Mutating a nanobody against an AMP-activated protein kinase glycogen-binding domain-containing protein

Target sequence: MDKTNKQKNKRRKITFTLEDIEAKEVHLVGNFNDWNVGAHPMKNVGNGKWRKQLALPTGKYEYKFMVDGYWMVDPANEQTCPNCFGTYNSIVSLIV

Starting nanobody: EVQLVESGGGLVQPGGSLRLSCAASGRLFSNYVVGWFRQAPGQEREFVALILWGVSATDYSDSAKGRFTISRDNAKNTVYLQMNSLKPEDTGVYFCAAGYLSEQRYSYWGQGTQVTVSS

Here is the predicted structure of the unmutated complex.
């Protein structure tokens, strides 16, 4: 009997934070939402701080922020990779 | 299918300006990324600027920031690159490219337009 086996796709909470950004809109965009710019608007929590929490399975994810029509990598995350559009994406790895 | 045609290149003195156009013969949809690249003789092709068509979300290379502006005209199905304060280092063939953001690649490329910045 095996029901133990659910760690493989267990979702982990992760919070994305952007600080010191005065903006009207900030969106979190990445492979977790199929690069859909409208899927994950971030919450303005005051004082230029923006947040979005997701529950994701373990794995490697690429993402960027879109801030009032400008793309940017996550300034608090040193891990980046080149993308095929000629710019860079931020990377986060969620490990068990 | 999309075909892209660049125009607006030419010879200009340092400090001058040019506006490049990338006219699309097919429909550009909201999730299309349109980018500009350039290639100087003996150099690899390098990124200049991009725009996500539907929301006009942009990004620029370090060398383009503050001098170049990418924009779009929906009625003309055209993306522009306004290049100001041109330097000899900006000389090269400028290409536009387009592809779906969700596909994570450029699927279509133009043939290029020459920009020469020389006194």
């Amino acid at each position: 009997m095996d029901k133990t086996n659910k760690q493989k796709n267990k979702r982990r909470k992760i919070t994305f934070t952007l600080e010191d950004i005065e903006a009207k809109e900030v969106h979190l965009v990445g492979n977790f939402n199929d690069w859909n710019v409208g899927a994950h608007p971030m919450k303005n929590v005051g004082n230029g701080k923006w947040r979005k929490q997701l529950a994701l399975p373990t794995g490697k994810y690429e993402y960027k922020f879109m801030v009032d029509g400008y793309w940017m990598v996550d300034p608090a995350n040193e891990q980046t990779c080149p993308n095929c559009f000629g710019t860079y994406n931020s990377i986060v790895s969620l490990i068990v | 299918e999309v075909q892209l045609v660049e125009s607006g290149g030419g010879l200009v003195q340092p400090g001058g300006s040019l506006r490049l156009s990338c006219a699309a013969s097919g429909r550009l949809f909201s999730n299309y990324v349109v980018g500009w690249f350039r290639q100087a003789p003996g150099q690899e092709r390098e990124f200049v600027a991009l725009i996500l068509w539907g929301v006009s979300a942009t990004d620029y290379s370090d060398s383009a920031k503050g001098r170049f502006t990418i924009s779009r005209d929906n009625a003309k199905n055209t993306v522009y690159l306004q290049m100001n304060s041109l330097k000899p280092e900006d000389t090269g063939v400028y290409f536009c490219a387009a592809g779906y953001l969700s596909e994570q690649r450029y699927s279509y490329w133009g043939q290029g337009t020459q920009v020469t910045v020389s006194s």

The target was an AMP-activated protein kinase glycogen-binding domain-containing protein, possibly a single domain of it. Residues are numbered sequentially along each chain, with no antibody numbering scheme. All structures and binding outcomes here came from computation, and none was measured.

The site combined target strand residues K64, M66, Y70, W71, N83, G86, T87 and N89 with loop residues D34, W35, V37, G69, C84 and F85. In the starting model, the binder's CDR2 lay over M66, G69 and W71, while its D59 formed a salt bridge with target K64. CDR3 met the target's W35, W71 and F85, CDR1 reached F85 through V33, and framework residue F47 covered G86 and T87. Each trial was compared with the baseline, meaning the best design up to that point. Mutations always refer to the binder.

Trial 1. D59P in CDR2 and Q104K in CDR3 together ranked far worse than the starting design. Binder D59 had paired with target K64 and rested against W71 and T87, while Q104 had lain against target W35. The variant could not be placed reliably, so its contacts were unknown. Proline cannot form a salt bridge and restricts the backbone, and lysine put a charge where a neutral amide had been. Either could have done the damage, and neither was kept.

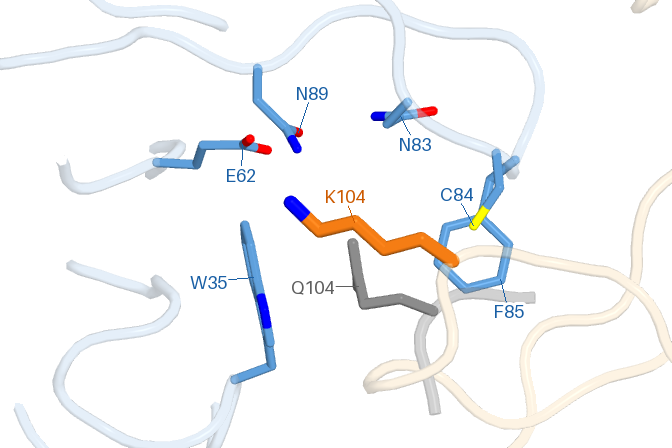
Q104K near target W35, F85 and N89, with the variant laid onto the earlier pose; in the close-ups the old side chain is gray, the new one orange and target residues blue. Each close-up shows one of several predicted models, with close polar atoms joined by dashes; a bond that most other predictions lack is treated as absent in the text.

Trial 2. Q104V, on its own, scored far below the baseline. The glutamine's contact with target W35 gave way to a model with no dependable binding arrangement. A hydrophobic residue might seem a natural partner for tryptophan, but valine is shorter than glutamine, branches next to the backbone and has no polar tip. Any of those differences may have mattered.

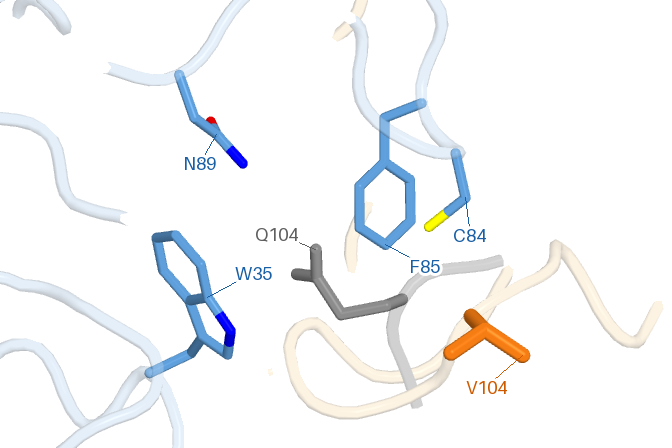
Q104V with target W35, C84, F85 and N89.

Trial 3. The predicted effect of F29S, in CDR1, was positive. Neither the phenylalanine nor the serine held a consistent contact with the target, so the interface did not explain the gain. A small polar residue may simply have suited the loop better than a bulky ring. F29S became part of the baseline.

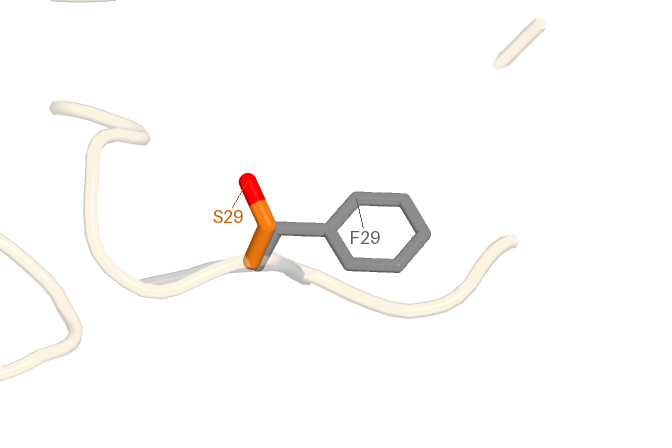
F29S, with no target residue close enough to be drawn.

Trial 4. Q104F ranked far worse than the new baseline. Phenylalanine could in principle have stacked with target W35, the glutamine's partner, but no trustworthy complex emerged. A rigid ring may have been unable to fit where the slender, flexible glutamine had lain.

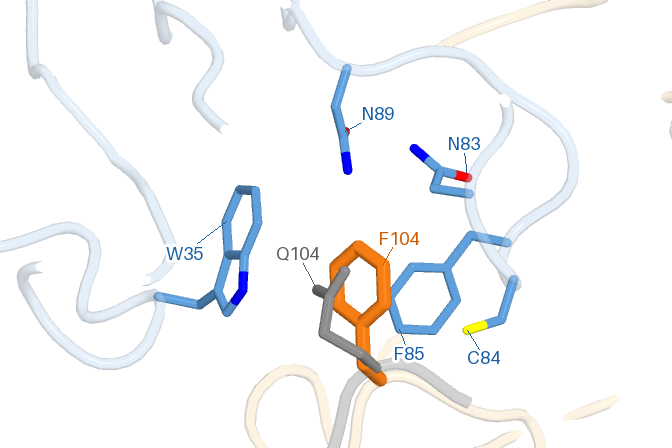
Q104F among target W35, N83, C84, F85 and N89.

Trial 5. With Q104W, the predicted effect was strongly negative. The binder had met target W35 through Q104, and with tryptophan there its placement became uncertain. Tryptophan retains a hydrogen-bond donor but is much larger than glutamine and lacks its carbonyl oxygen. Offering a ring to an aromatic target residue was apparently not enough.

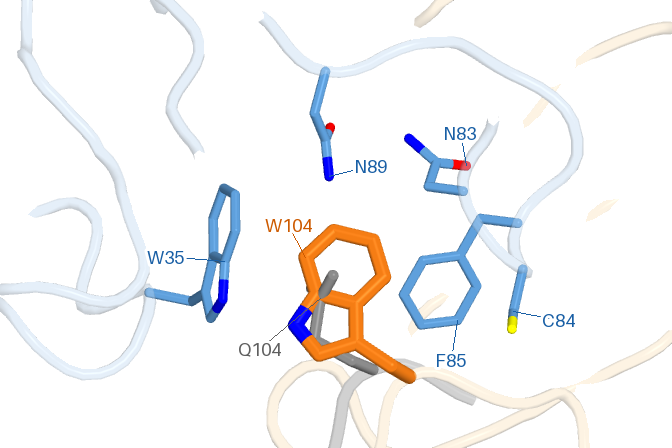
Q104W with target W35, N83, C84, F85 and N89.

Trial 6. Q104V and Y106V, both in CDR3, scored below the baseline, and the binder shifted on the target. V104 had left target W35 and only grazed P82 and C84. Y106 had lain against target F85 and hydrogen-bonded to its backbone, whereas V106 rested on C84. Binder F37, F47 and L50 now gathered around F85, but F47 lost G86, V55 lost M66 and A57 lost G69. The new contacts around F85 seemingly did not make up for those given up elsewhere. The drop was smaller than for Q104V in trial 2, though both the baseline and the pose differed, and the pair was discarded.

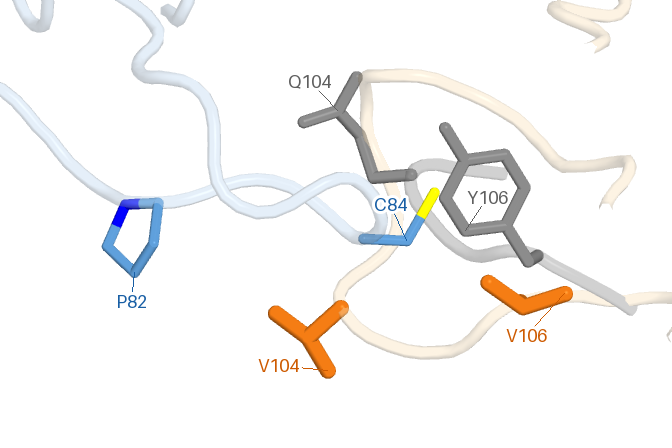
Q104V and Y106V near target P82 and C84, with the old binder laid onto the new pose.

Trial 7. L50E, in CDR2, was expected to give a much weaker binder. The leucine had made only light contact with target W71, F85 and T87, yet the glutamate variant had no well-defined position on the target. Burying a carboxylate beside aromatic rings costs it water without supplying a charged partner, which may have been the problem.

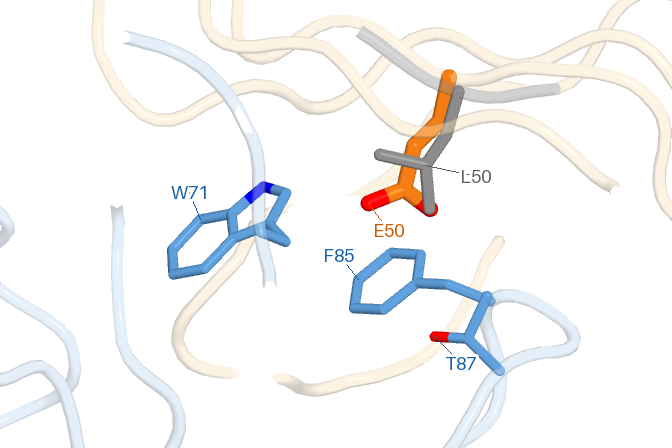
L50E with target W71, F85 and T87.

Trial 8. Y100H, in CDR3, ranked about level with the baseline. Tyrosine and histidine both just brushed target F85, which suggested that this peripheral position could accept a smaller, more polar ring. With nothing gained, Y100 stayed.

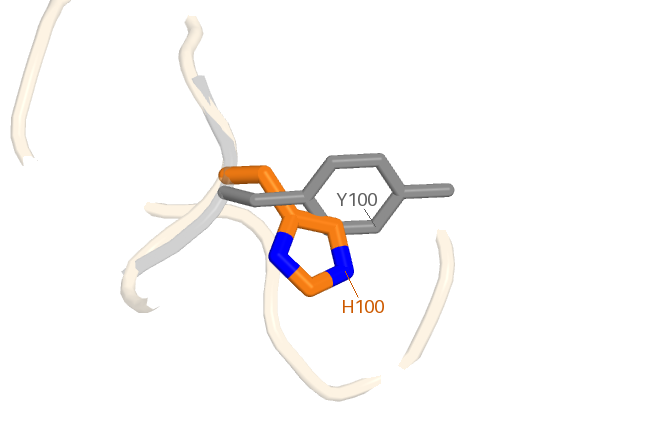
Y100H, with no target residue near enough to be shown.

Trial 9. Y106D scored far below the baseline. The tyrosine had provided both a broad surface against target F85 and a hydrogen bond to that residue's backbone. With aspartate, the modelling could not settle on a complex. A short, charged side chain offers little to a phenyl ring, so the result pointed to a need for a large, uncharged residue here.

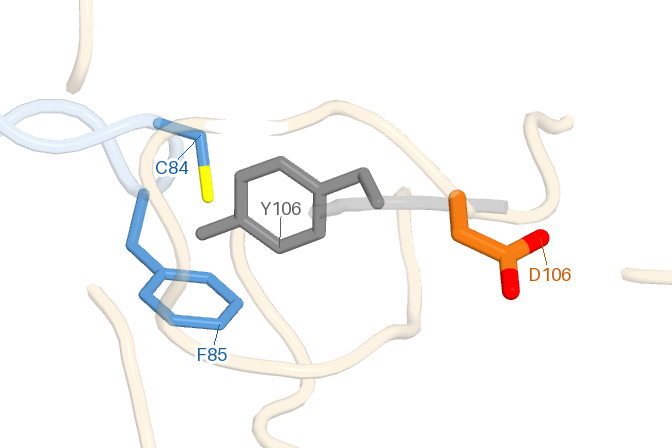
Y106D beside target C84 and F85, with the variant laid onto the earlier pose.

Trial 10. Q104L had a large negative predicted effect. In place of the glutamine's contact with target W35, there was no reliable interface to inspect. Leucine is close to glutamine in size, so bulk alone was an unlikely explanation for this position's sensitivity. The polar amide, or the unbranched stem carrying it, seemed more relevant.

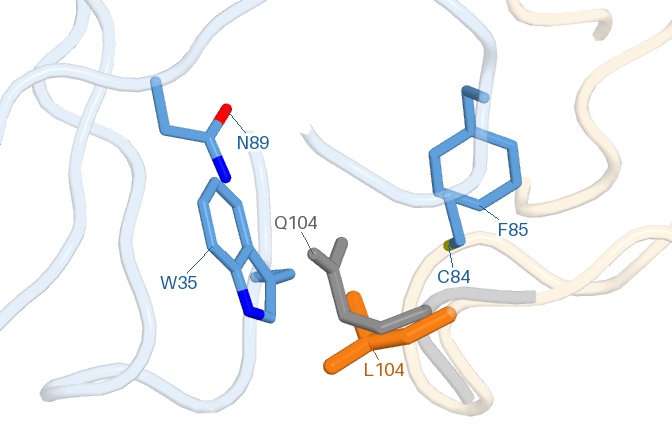
Q104L with target W35, C84, F85 and N89.

Trial 11. Q104I ranked far worse than the baseline. Isoleucine offered target W35 a branched, nonpolar surface, and the binder's placement was again in doubt. Small, medium and aromatic hydrophobic residues had now all fared badly here. That suggested a specific preference for glutamine, although its contact with W35 did not by itself reveal why.

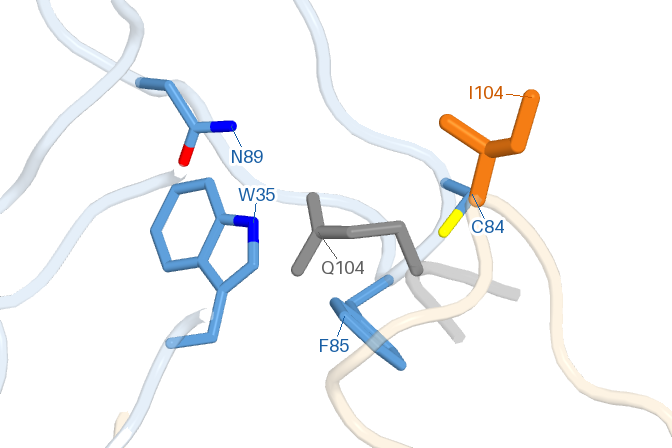
Q104I near target W35, C84, F85 and N89, with the variant laid onto the earlier pose.

Trial 12. S102D and Y106L, both in CDR3, were expected to make a weaker binder. Position 102 skimmed target D34 and W35 before and after, although aspartate brought a like charge near D34. L106 kept the contact with target F85 but lost the hydrogen bond to its backbone. Binder F37 and L50 also closed in on F85, while D59 lost its contact with target T87. Leucine may have filled part of the tyrosine's role, since a defined complex survived. The cost could not be divided between the mutations, and both were dropped.

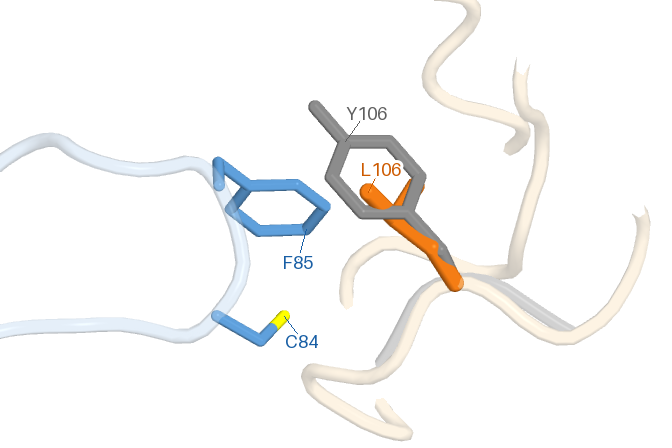
Y106L with target C84 and F85.

Trial 13. S56D in CDR2, combined with Y106R in CDR3, scored far below the baseline. S56 had been in marginal contact with target G69, and Y106 had held F85 through packing and a hydrogen bond. No convincing arrangement was found for the variant. Arginine can lie against aromatic rings, but its charge may have been unwelcome here, as aspartate's seemed to be in trial 9. S56D was not tested alone and could also have contributed.

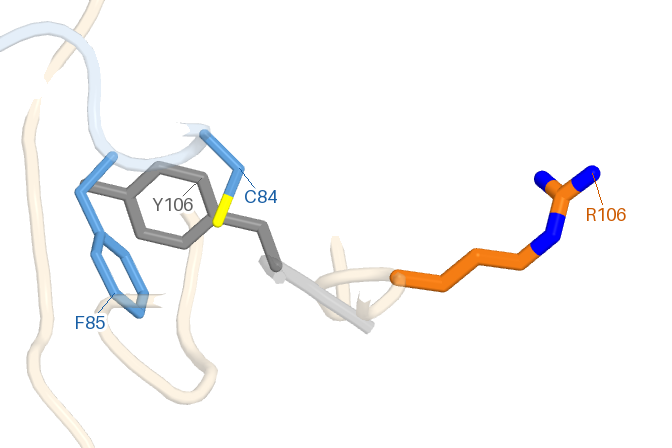
Y106R beside target C84 and F85, with the variant laid onto the earlier pose.

Trial 14. For L52N, in CDR2, the predicted effect was strongly negative. The leucine had sat against target W71, and the asparagine variant could not be positioned with any certainty. The two side chains have similar shapes, so the likely loss was the nonpolar surface that had covered the tryptophan ring.

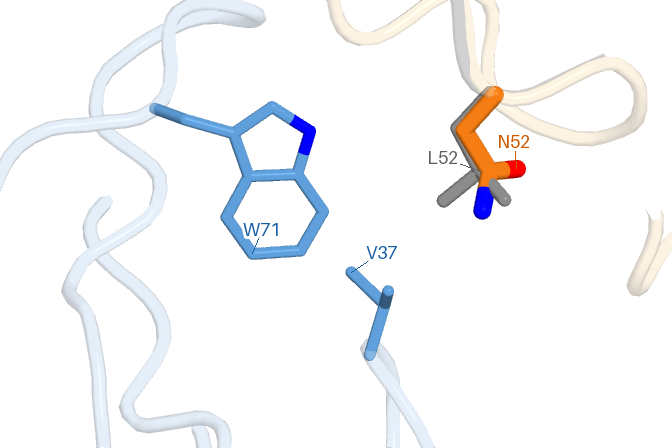
L52N with target V37 and W71.

Trial 15. T58V, in CDR2, ranked better than the baseline. The threonine's backbone had hydrogen-bonded to the backbone of target G69 and W71, much as neighbouring strands pair in a sheet. Valine kept those bonds and added a side-chain contact with target Y70. Exchanging a hydroxyl for a methyl preserves the branched shape that favors strands, and it probably gave the tyrosine ring a better nonpolar partner. T58V joined F29S in the baseline.

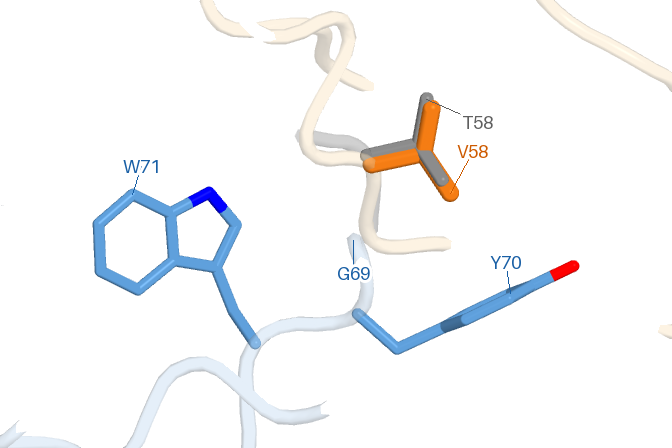
T58V with target G69, Y70 and W71.

Trial 16. S30D and Y32D, both in CDR1, were expected to give a stronger binder. Neither position had a persistent contact with the target before or after, so direct interactions did not account for the gain. The aspartates might have altered the loop's shape or complemented the target's overall positive charge, but both ideas were conjecture. The pair entered the baseline together, with their separate effects unknown.

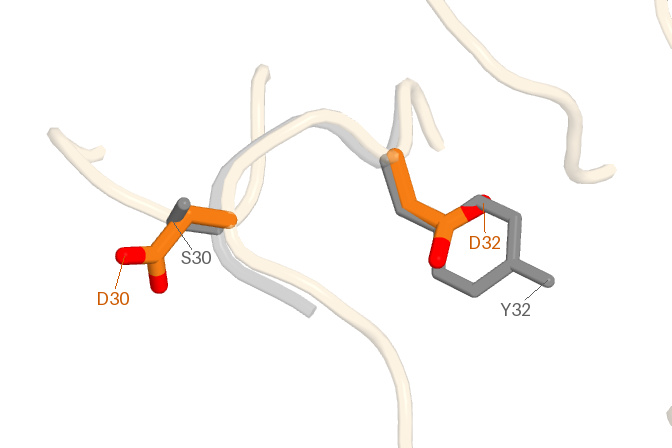
S30D and Y32D, with no target residue close enough to be drawn.

Trial 17. L101V, in CDR3, ranked far worse than the baseline. The leucine had reached target W35, W71 and F85 at once, whereas valine kept only W35. Binder F37 also lost a contact it had been making with target G86. Both side chains are hydrophobic, so reach was the likely difference: one carbon shorter, valine apparently could not span the aromatic cluster.

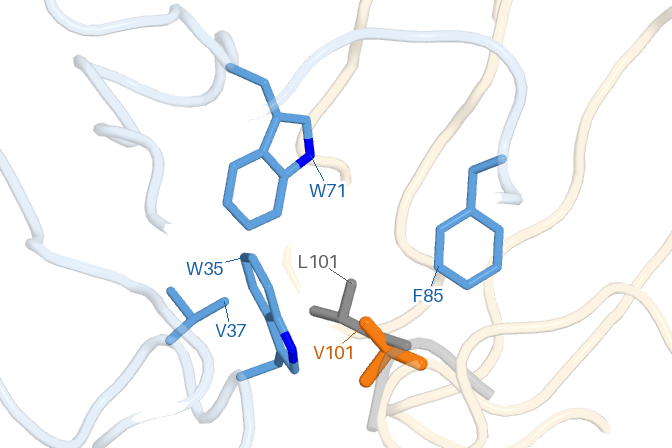
L101V among target W35, V37, W71 and F85.

Trial 18. L50I, in CDR2, scored far below the baseline. Leucine had lightly touched target W71, F85 and T87, while isoleucine pressed more firmly against F85 alone. That change did not readily explain so large a drop. Taken with L50E, it suggested that the position needed leucine's particular shape as well as its nonpolar character. L50 was retained.

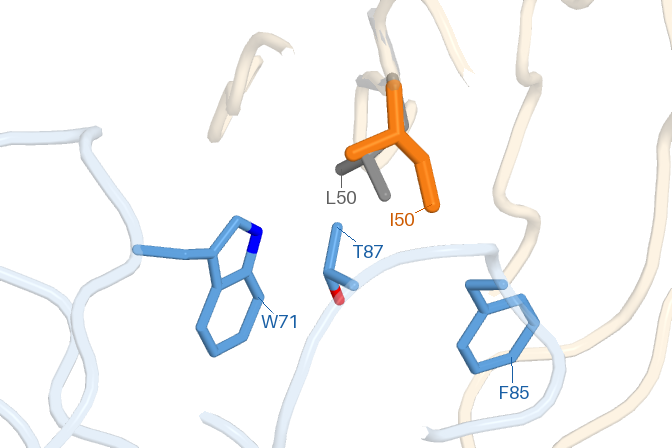
L50I with target W71, F85 and T87.

The best design overall was the one from trial 16, carrying F29S, S30D, Y32D and T58V. It ranked far better than the start, and its interface was predicted with confidence.

Final nanobody: EVQLVESGGGLVQPGGSLRLSCAASGRLSDNDVVGWFRQAPGQEREFVALILWGVSAVDYSDSAKGRFTISRDNAKNTVYLQMNSLKPEDTGVYFCAAGYLSEQRYSYWGQGTQVTVSS

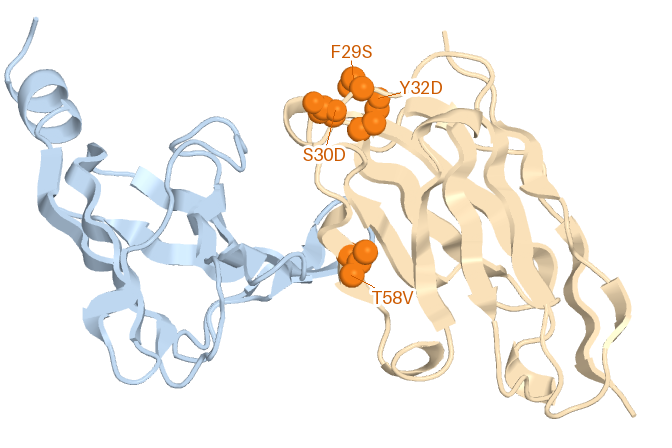
The whole final complex, with the target pale blue, the binder pale orange and the side chains that differ from the start as orange spheres.

The predictions favored a binder that covered the target's aromatic W35, W71 and F85 with closely fitted, uncharged side chains. That meant leucine at 101 to span the cluster, leucine at 52 against W71, and leucine at 50 alongside W71 and F85. Glutamine at 104 was preferred beside W35, and tyrosine at 106 both covered C84 and F85 and bonded to the F85 backbone. Binder V33, F37 and F47 completed the cover over target F85, G86 and T87, though they were never varied.

Along the target's G69 to W71 stretch, the predictions favored backbone pairing with CDR2 and a nonpolar, branched valine at 58 against Y70. Binder V55 and A57 lay over target M66, and D59 kept its salt bridge with K64, although none of these was tested in isolation. Away from the interface, CDR1 did better with serine at 29 and the aspartate pair at 30 and 32, for reasons the contacts left open.

The changes to avoid, by these predictions, were hydrophobic replacements for Q104, charges at 50 or 106, a polar residue at 52, and even the conservative-looking L101V and L50I. Around the aromatic cluster, the models appeared to demand the exact length and branching of a side chain as well as suitable chemistry.